User: The target is an archaeal restriction endonuclease type IV Mrr domain-containing protein.

Target sequence: MDANEKILLLVKEKGPVLPVQLSKEIDDNILMTSARLSELSSKKQIKISYVKIGGSPLYYFPGQEHMLQNFSENLHEKEKKAYEMLKQNKILRDSSQEPVIRVALREIKDFAVPLQVSYEHKNEIFWKWYLFDSKDAQSLIKEILSKKEDIKKPELPPKKAIPIQEKIEEQKKQPEQKPQEYKKPEIMQHDRPTEKLKEEIKKEPVKKTIKTDKNAFLNKIHNFLDKNKIKITEKYEVKKNSEMDFIVELETSIGNIKYFCKSKNKKKINDADLSTASIQAQSKNLPLLFLTNGILTKKASTMLNNEFKNIKFKAI

Starting minibinder: SSFYKPGYYILLMYSDGKYLYVLIETEDGNQYLFIPPIDENTTEEDIEDILEDILDEVEDKEEELQ

The predicted pose of the binder on its target:
Amino acid sequence: MDANEKILLLVKEKGPVLPVQLSKEIDDNILMTSARLSELSSKKQIKISYVKIGGSPLYYFPGQEHMLQNFSENLHEKEKKAYEMLKQNKILRDSSQEPVIRVALREIKDFAVPLQVSYEHKNEIFWKWYLFDSKDAQSLIKEILSKKEDIKKPELPPKKAIPIQEKIEEQKKQPEQKPQEYKKPEIMQHDRPTEKLKEEIKKEPVKKTIKTDKNAFLNKIHNFLDKNKIKITEKYEVKKNSEMDFIVELETSIGNIKYFCKSKNKKKINDADLSTASIQAQSKNLPLLFLTNGILTKKASTMLNNEFKNIKFKAI
Amino acid sequence: SSFYKPGYYILLMYSDGKYLYVLIETEDGNQYLFIPPIDENTTEEDIEDILEDILDEVEDKEEELQ
């Protein structure tokens, strides 16, 4: 049995271990033992911890991750506090944590899994205890997101009186406990020119020549606006080459009317696209003009016809 | 069937009738959880559209990390 195979068996039997523990067991010097551990780690046959004992990481076999808890006493004081909070609660919302805990959560990488959560067009980080089931985590996160809780400081484990003096005065309350806004539109389904384009799955156009096609969309937008005598007063690039917002003016027989114009280069425009754009227009107190080179989904068509009477939609 | 984009993996996807839950992992190991609303009228075609939007958004976010 060669030395690498012997080390693998020992790590599987006795891991997580330090190099010095293995060097004693195989009666070899620690430099050679560490070199073999590095080789095995680079081949992904064993794992390396982020937690360190005396400056050395632990080496362990896949499936031994739960044993890393035995080394939680080697965490620094702030890291240990974050570790215990996360272990007890399973999920922590990053934005609800004190700054020192937020930093500590990023340092305990063996135990804290960051999840970037997108809900209602907002993005934030939640921390998951690494042994907590991902499906249970999703359910708990959804429960947290559904509450209008605001800033009760997180439930700490049994309190230890810690005098934190960090004073951030920034109090930017997001003042939108505001309500719902999307009214249900109705549907007008018709078009589904989706016949057999499913062969799209044969992935190739990943590499489309990105020549002037992106400029072609913008040119179509400008041409449409010019042909209809719609003047652009403001212009905002939202996503490079795919989404641009404008404030425009239409001349009518009874005066000029301003619109918030959303242009979106996308194959299909769904109901979420219309709802988001409608909210943006509403926040500016303007009606919405939506321009796209794509088609509406059935649900979006219904929504447009029934609920969004102040939206003008044009496929160009 | 399911929308595919190289370098992005759907680790979990399920619905509770009001929301679709989508957990995505990238090649770099970054994980994203999306919870878009759905309802009883949501079709498979609607779900494919939702997934396309999600993958585009993950791609945009990964580009911002560059």
């Amino acid at each position: 049995m060669d030395a690498n195979e012997k080390i693998l068996l020992l790590v599987k039997e006795k891991g997580p271990v330090l190099p010095v523990q293995l060097s004693k067991e195989i009666d070899d010097n620690i430099l050679m033992t560490s070199a073999r551990l590095s080789e095995l780690s680079s081949k992904k046959q064993i794992k390396i911890s982020y937690v360190k004992i005396g400056g050395s990481p632990l080496y362990y076999f896949p499936g031994q991750e739960h044993m890393l808890q035995n080394f939680s006493e080697n965490l620094h004081e702030k890291e240990k506090k974050a570790y215990e909070m996360l272990k007890q609660n399973k999920i922590l919302r990053d934005s609800s944590q004190e700054p020192v805990i937020r930093v500590a959560l990023r340092e305990i990488k063996d135990f804290a899994v960051p999840l970037q959560v997108s809900y209602e067009h907002k993005n934030e980080i939640f921390w998951k205890w690494y042994l907590f089931d991902s499906k249970d985590a999703q359910s708990l996160i959804k429960e947290i997101l559904s509450k209008k809780e605001d800033i009760k400081k997180p439930e700490l484990p049994p309190k230890k009186a810690i005098p934190i003096q960090e004073k951030i005065e920034e109090q930017k309350k997001q003042p939108e406990q505001k309500p719902q806004e999307y009214k249900k539109p109705e549907i007008m389904q018709h078009d589904r020119p989706t016949e057999k384009l499913k062969e799209e799955i044969k992935k190739e156009p990943v590499k489309k020549t990105i020549k002037t096609d992106k400029n072609a969309f913008l040119n179509k937008i400008h041409n449409f606006l010019d042909k209809n005598k719609i003047k652009i007063t403001e212009k905002y690039e939202v996503k490079k080459n795919s989404e641009m917002d404008f404030i425009v003016e239409l001349e009518t027989s009874i005066g000029n009317i301003k619109y918030f114009c959303k242009s979106k280069n996308k194959k299909k425009i769904n109901d979420a696209d219309l709802s988001t754009a409608s909210i943006q227009a509403q926040s500016k107190n303007l009606p919405l003009l939506f321009l796209t080179n794509g088609i509406l989904t059935k649900k979006a068509s219904t929504m447009l016809n029934n609920e969004f009477k102040n939206i003008k939609f044009k496929a160009i | 069937s399911s929308f595919y984009k190289p370098g992005y993996y759907i680790l979990l996807m399920y619905s509770d009738g009001k929301y679709l839950y989508v957990l995505i992992e990238t090649e770099d190991g970054n994980q994203y959880l999306f919870i878009p609303p759905i309802d009883e009228n949501t079709t498979e075609e609607d779900i494919e559209d939702i997934l396309e939007d999600i993958l585009d958004e993950v791609e945009d976010k990964e580009e911002e990390l560059q």

Expert: All structures and binding effects here are computed rather than measured.

User: Briefly, what is L33R predicted to do to binding?

Expert: Impair it severely. Binder L33 pairs its backbone with target Q116 and S118, while its side chain nestles against V117, Q138 and I141. The mutant has no reliable modelled pose, probably because this largely hydrophobic spot cannot accommodate a charge. The starting design remains the template, the best so far.

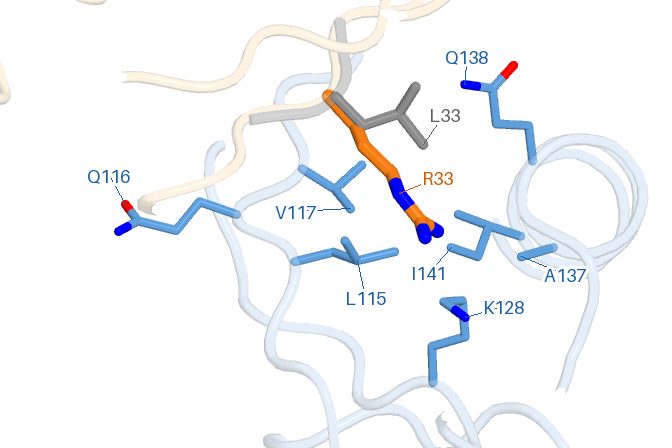
L33R laid onto the earlier pose near target V117, Q138 and I141, with the old side chain gray, the new one orange and the target blue. Each close-up shows one of several predicted models, with close polar atoms joined by dashes; only those that persist from model to model count as bonds in the text.

User: Is Y21Q/K61T a predicted gain in affinity?

Expert: No, predicted affinity falls. Binder Y21 lies against target Q138 and K142, but glutamine reaches only Q138. Threonine also loses K61's hydrogen bond to target N123. Either shortened side chain could be responsible, and neither is kept.

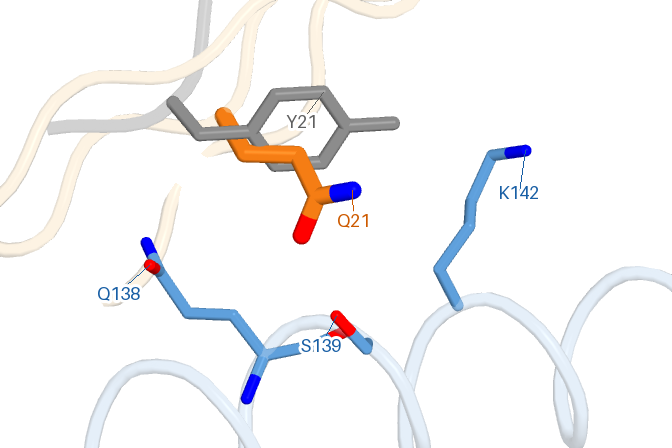
Y21Q beside target Q138, S139 and K142.

User: If we make Y21R, do we lose predicted affinity?

Expert: No, we gain it. Arginine retains contact with target Q138 and K142 and adds a hydrogen bond to Q138 as the pose adjusts. Its reach and hydrogen bonding may outweigh the like charge of K142. This mutant becomes the template.

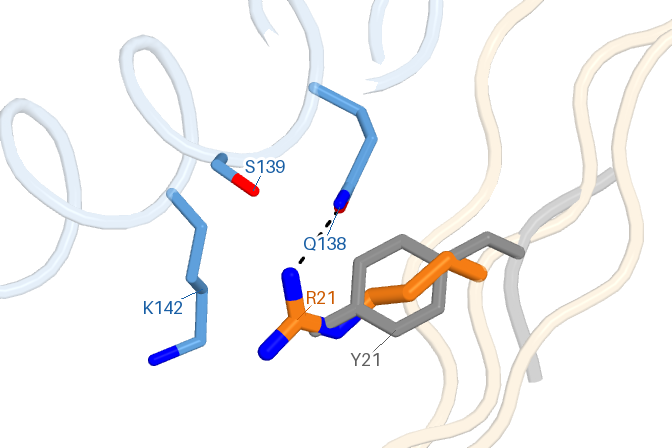
Y21R beside target Q138, S139 and K142.

User: How about L12N/E57D and binding?

Expert: Essentially no predicted effect. Binder N12 swaps leucine's packing against target K135 and Q138 for a hydrogen bond to Q138, and D57 gains a salt bridge to target K239. Meanwhile binder R21 moves its hydrogen bond from Q138 to S139 and leaves K142. Gains and losses may cancel, and the template stays.

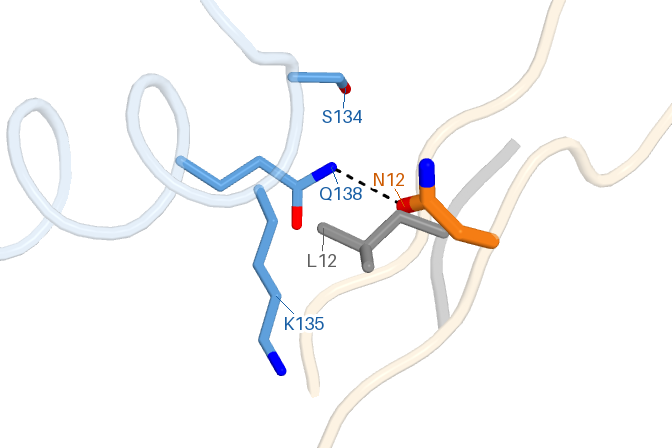
L12N beside target S134, K135 and Q138.

User: Does L12N/Y14E/F34Y raise computed affinity?

Expert: No, it lowers it. Binder N12 again bonds to target Q138, while R21 loses its own bond there. E14 only grazes target K135, and Y34 rests against target S118 as phenylalanine does. Removing the ring at 14 may matter, but the mutations are not separated. None is kept.

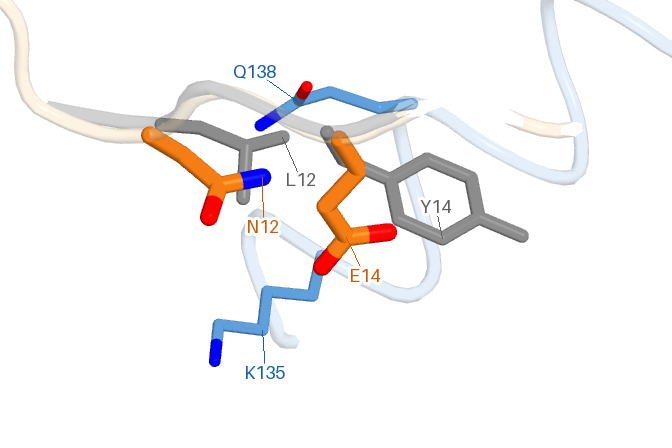
L12N and Y14E near target K135 and Q138, with the old binder laid onto the new pose.

User: Is Y14N expected to cost affinity?

Expert: Yes, predicted affinity falls sharply. In this template, binder Y14 only brushes target Q138; asparagine makes no lasting contact, and the pose moves. So small a contact hardly explains the drop, though the ring may support the binder's strand. Y14 stays.

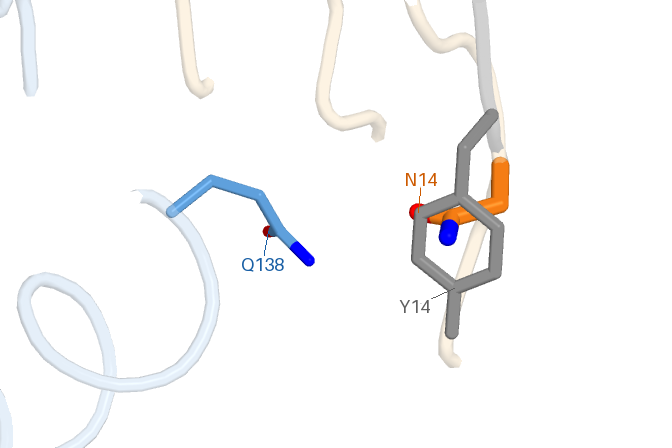
Y14N near target Q138.

User: In short, F34Y/D49A/K61R and binding?

Expert: It improves in the prediction. Binder D49 scarcely meets the target, whereas A49 sits against target K268 and N270 and bonds through its backbone to K266. R61 trades lysine's hydrogen bond to target N123 for one to S118, and Y34 stays against S118. Binder E45 and D46 also engage target T297. A smaller residue at 49 may let the helix settle closer, but no mutation can be credited alone. All three enter the template.

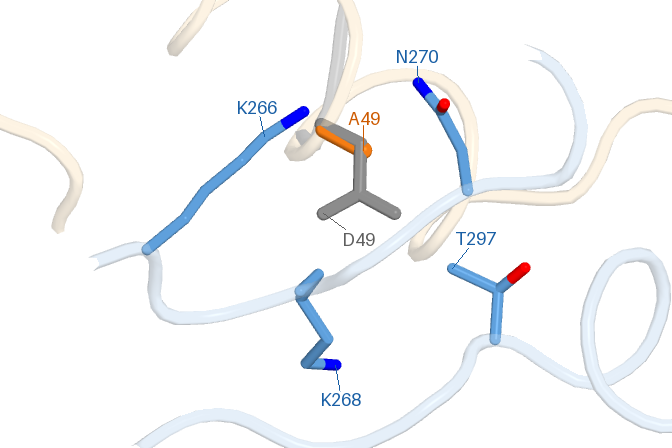
D49A among target K266, K268, N270 and T297, with the old binder laid onto the new pose.

User: Is E57D alone a gain-of-affinity mutation?

Expert: No, predicted affinity is about unchanged. Binder E57 skims target N123 and K239, and aspartate skims only K239, so this acid seems to contribute little. The template keeps E57.

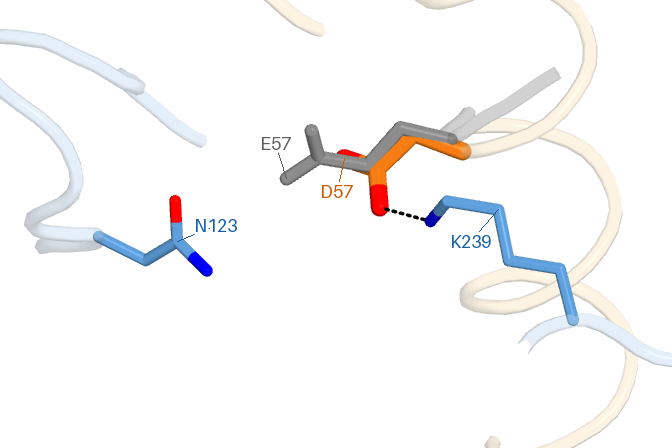
E57D near target N123 and K239.

User: Would G7Y/L12N lose us any affinity?

Expert: No, a gain is predicted. Binder G7 has no steady contact, but tyrosine lays its ring against target P205, a favorable partner for aromatics. Binder Y9 joins it, Y8 pairs its backbone with target V206, and D56 forms a salt bridge to target K208. N12 again trades packing for a hydrogen bond to target Q138. Since earlier L12N mutants bring no gain, G7Y is the likelier cause, though it is not tested alone. Both join the template.

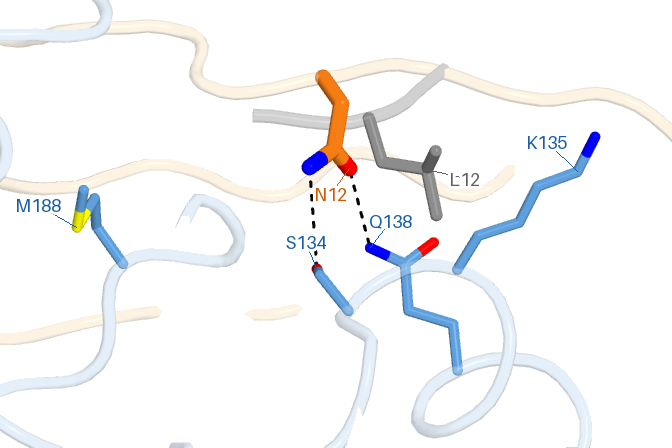
L12N beside target S134, K135 and Q138.

User: Briefly, what does the reversion R21Y do to binding?

Expert: The models say it impairs it. Binder residue 21 exchanges contact with target Q138 for K142. Farther away, binder Y7 leaves target P205 and D56 loses its salt bridge to K208. Arginine may help seat the whole binder, and it stays.

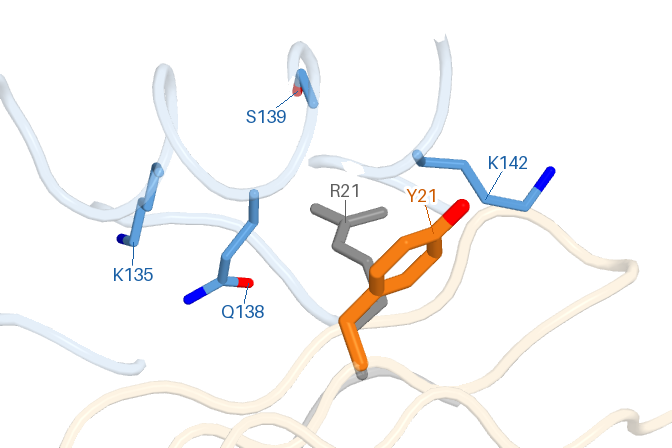
R21Y near target K135, Q138, S139 and K142.

User: Does R21Y/Q31L/E57D bring a gain?

Expert: No, computed affinity is much the same. Binder Y21 again favors target K142. L31 preserves glutamine's backbone pairing with target Q116 and contact with L115, and also reaches K128, while D57 forms a salt bridge to target K239. These additions may offset the cost of R21Y, but their shares are unknown. The template is unchanged.

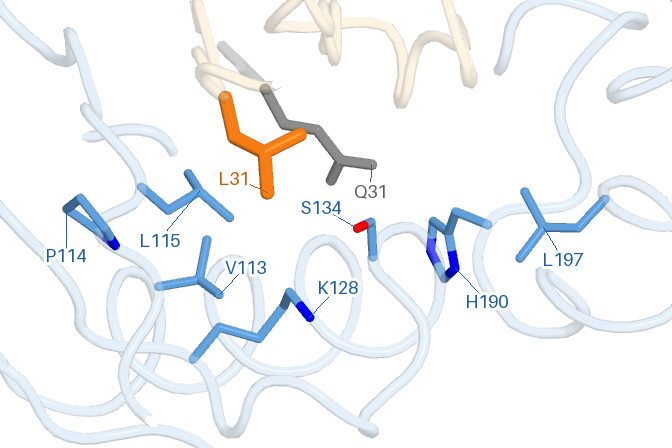
Q31L near target V113, L115 and K128.

User: If we make L23N/E25G/E45L, does affinity suffer?

Expert: Yes, the predicted loss is large, with no dependable pose. In the template, binder L23 lightly meets target L115, S134 and Q138, E25 makes no steady contact, and E45 rests against target T297 and bonds to the K298 backbone. Leucine's side chain cannot make that bond, and asparagine and glycine could weaken the binder's second strand. The causes cannot be separated, and none is kept.

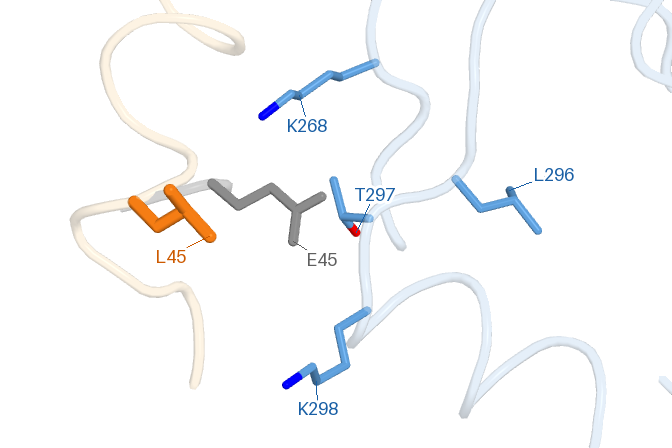
E45L laid onto the earlier pose near target T297 and K298.

User: And K5R, what does it mean for binding?

Expert: No appreciable effect is predicted. Binder K5 just brushes target T209. Arginine lies against both T209 and K211, but repulsion from K211 may offset the added contact. K5 stays.

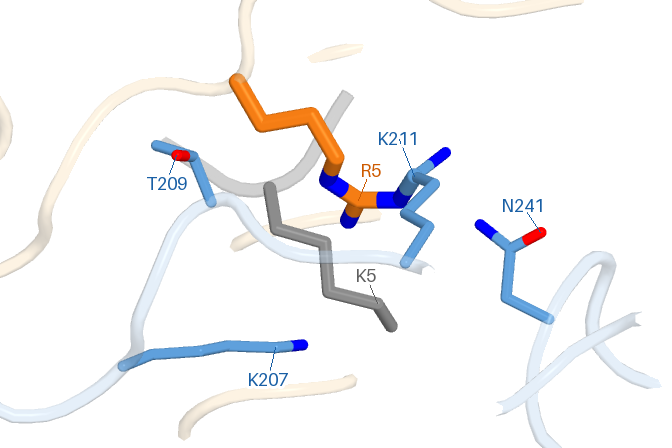
K5R near target T209 and K211, with the old binder laid onto the new pose.

User: Is K5Y a gain-of-affinity mutation?

Expert: No, it greatly reduces predicted affinity, leaving no trustworthy pose. Losing a faint contact with target T209 does not explain that. Since arginine is tolerated, this binder loop may need a flexible, charged side chain. The template keeps lysine.

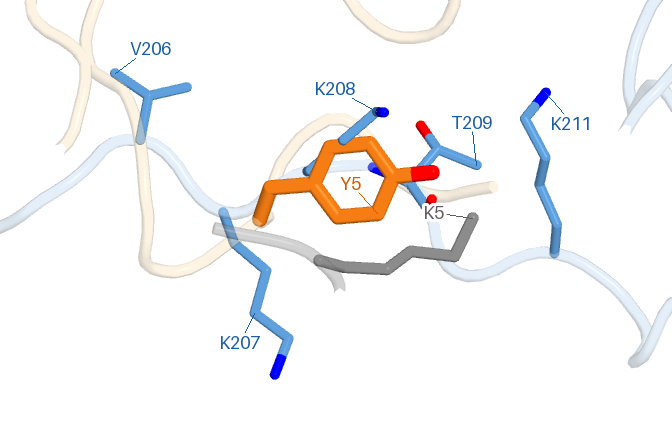
K5Y laid onto the earlier pose near target K208, T209 and K211.

User: Do we give up affinity with E57Y?

Expert: Yes, modelled affinity falls. Binder E57 hardly reaches target S118 and N123, while tyrosine presses against both and hydrogen-bonds to N123. Yet the pose shifts, and binder Y7 loses target P205. With the smaller aspartate tolerated here, bulk may be the problem. E57 stays.

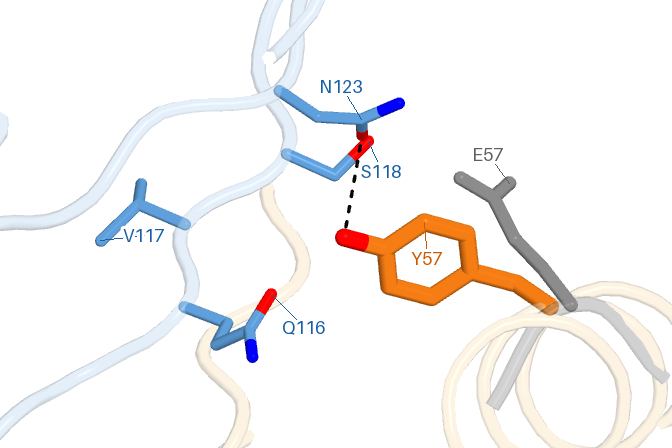
E57Y beside target S118 and N123.

User: Briefly, R21Y/L55F and binding?

Expert: It is much weaker in the prediction. Binder Y21 again exchanges target Q138 for K142, and F55 loses leucine's light contact with target K208. Binder Y9 leaves target P205, and E45 leaves T297 and K298. The drop exceeds that of R21Y alone, suggesting that phenylalanine adds harm, perhaps by disturbing the helix's packing. Neither is kept.

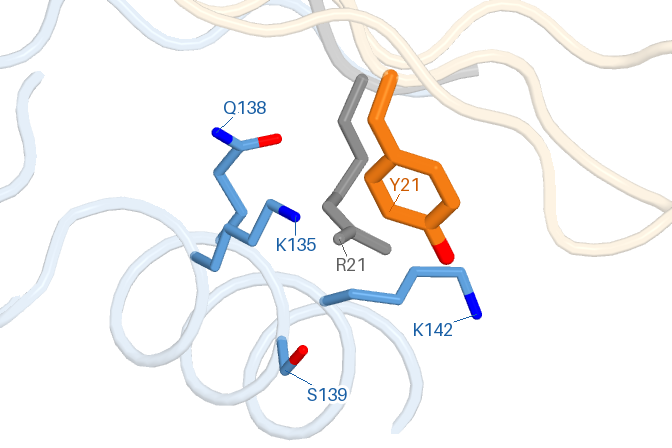
R21Y near target K135, Q138, S139 and K142.

User: Which design is best overall?

Expert: The one carrying G7Y/L12N/Y21R/F34Y/D49A/K61R, predicted to bind far better than the start, with a confidently modelled interface.

Final sequence: SSFYKPYYYILNMYSDGKYLRVLIETEDGNQYLYIPPIDENTTEEDIEAILEDILDEVEDREEELQ

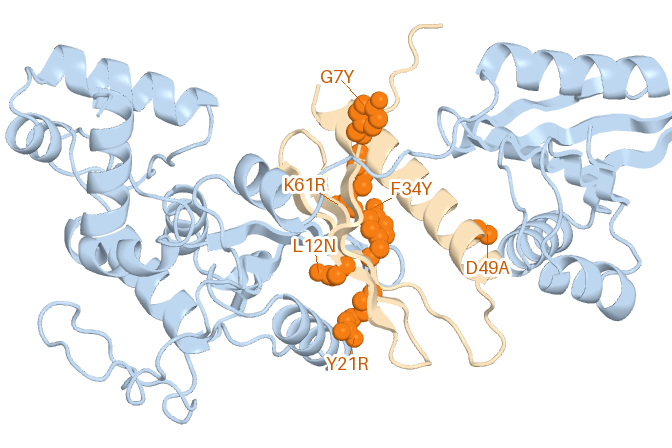
The whole final complex, with the target pale blue, the binder pale orange and side chains that differ from the start as orange spheres.

User: What does this target want from a binder?

Expert: The predictions favor a strand, binder residues 31 to 35, that pairs with target Q116 and S118 and sets hydrophobic L33 against V117 and I141. Along the target helix bearing Q138, they favor tyrosine at binder position 14 and arginine at 21, with asparagine accepted at 12. Binder Y7 and Y9 cover target P205, while Y8 pairs with V206.

On the binder's helix, the favored design has acids facing target lysines, including E48 with K268, D53 with K266 and D56 with K208. It also has E45 bonding to the target's K298 backbone, a small residue at 49 and a long polar one at 61 for target N123, though these are never tested singly.

The predictions disfavor a charge at binder position 33, loss of the ring at 14, and aromatics at 5, 57 and probably 55. Extra local contacts do not appear to help when the binder loses its hold elsewhere.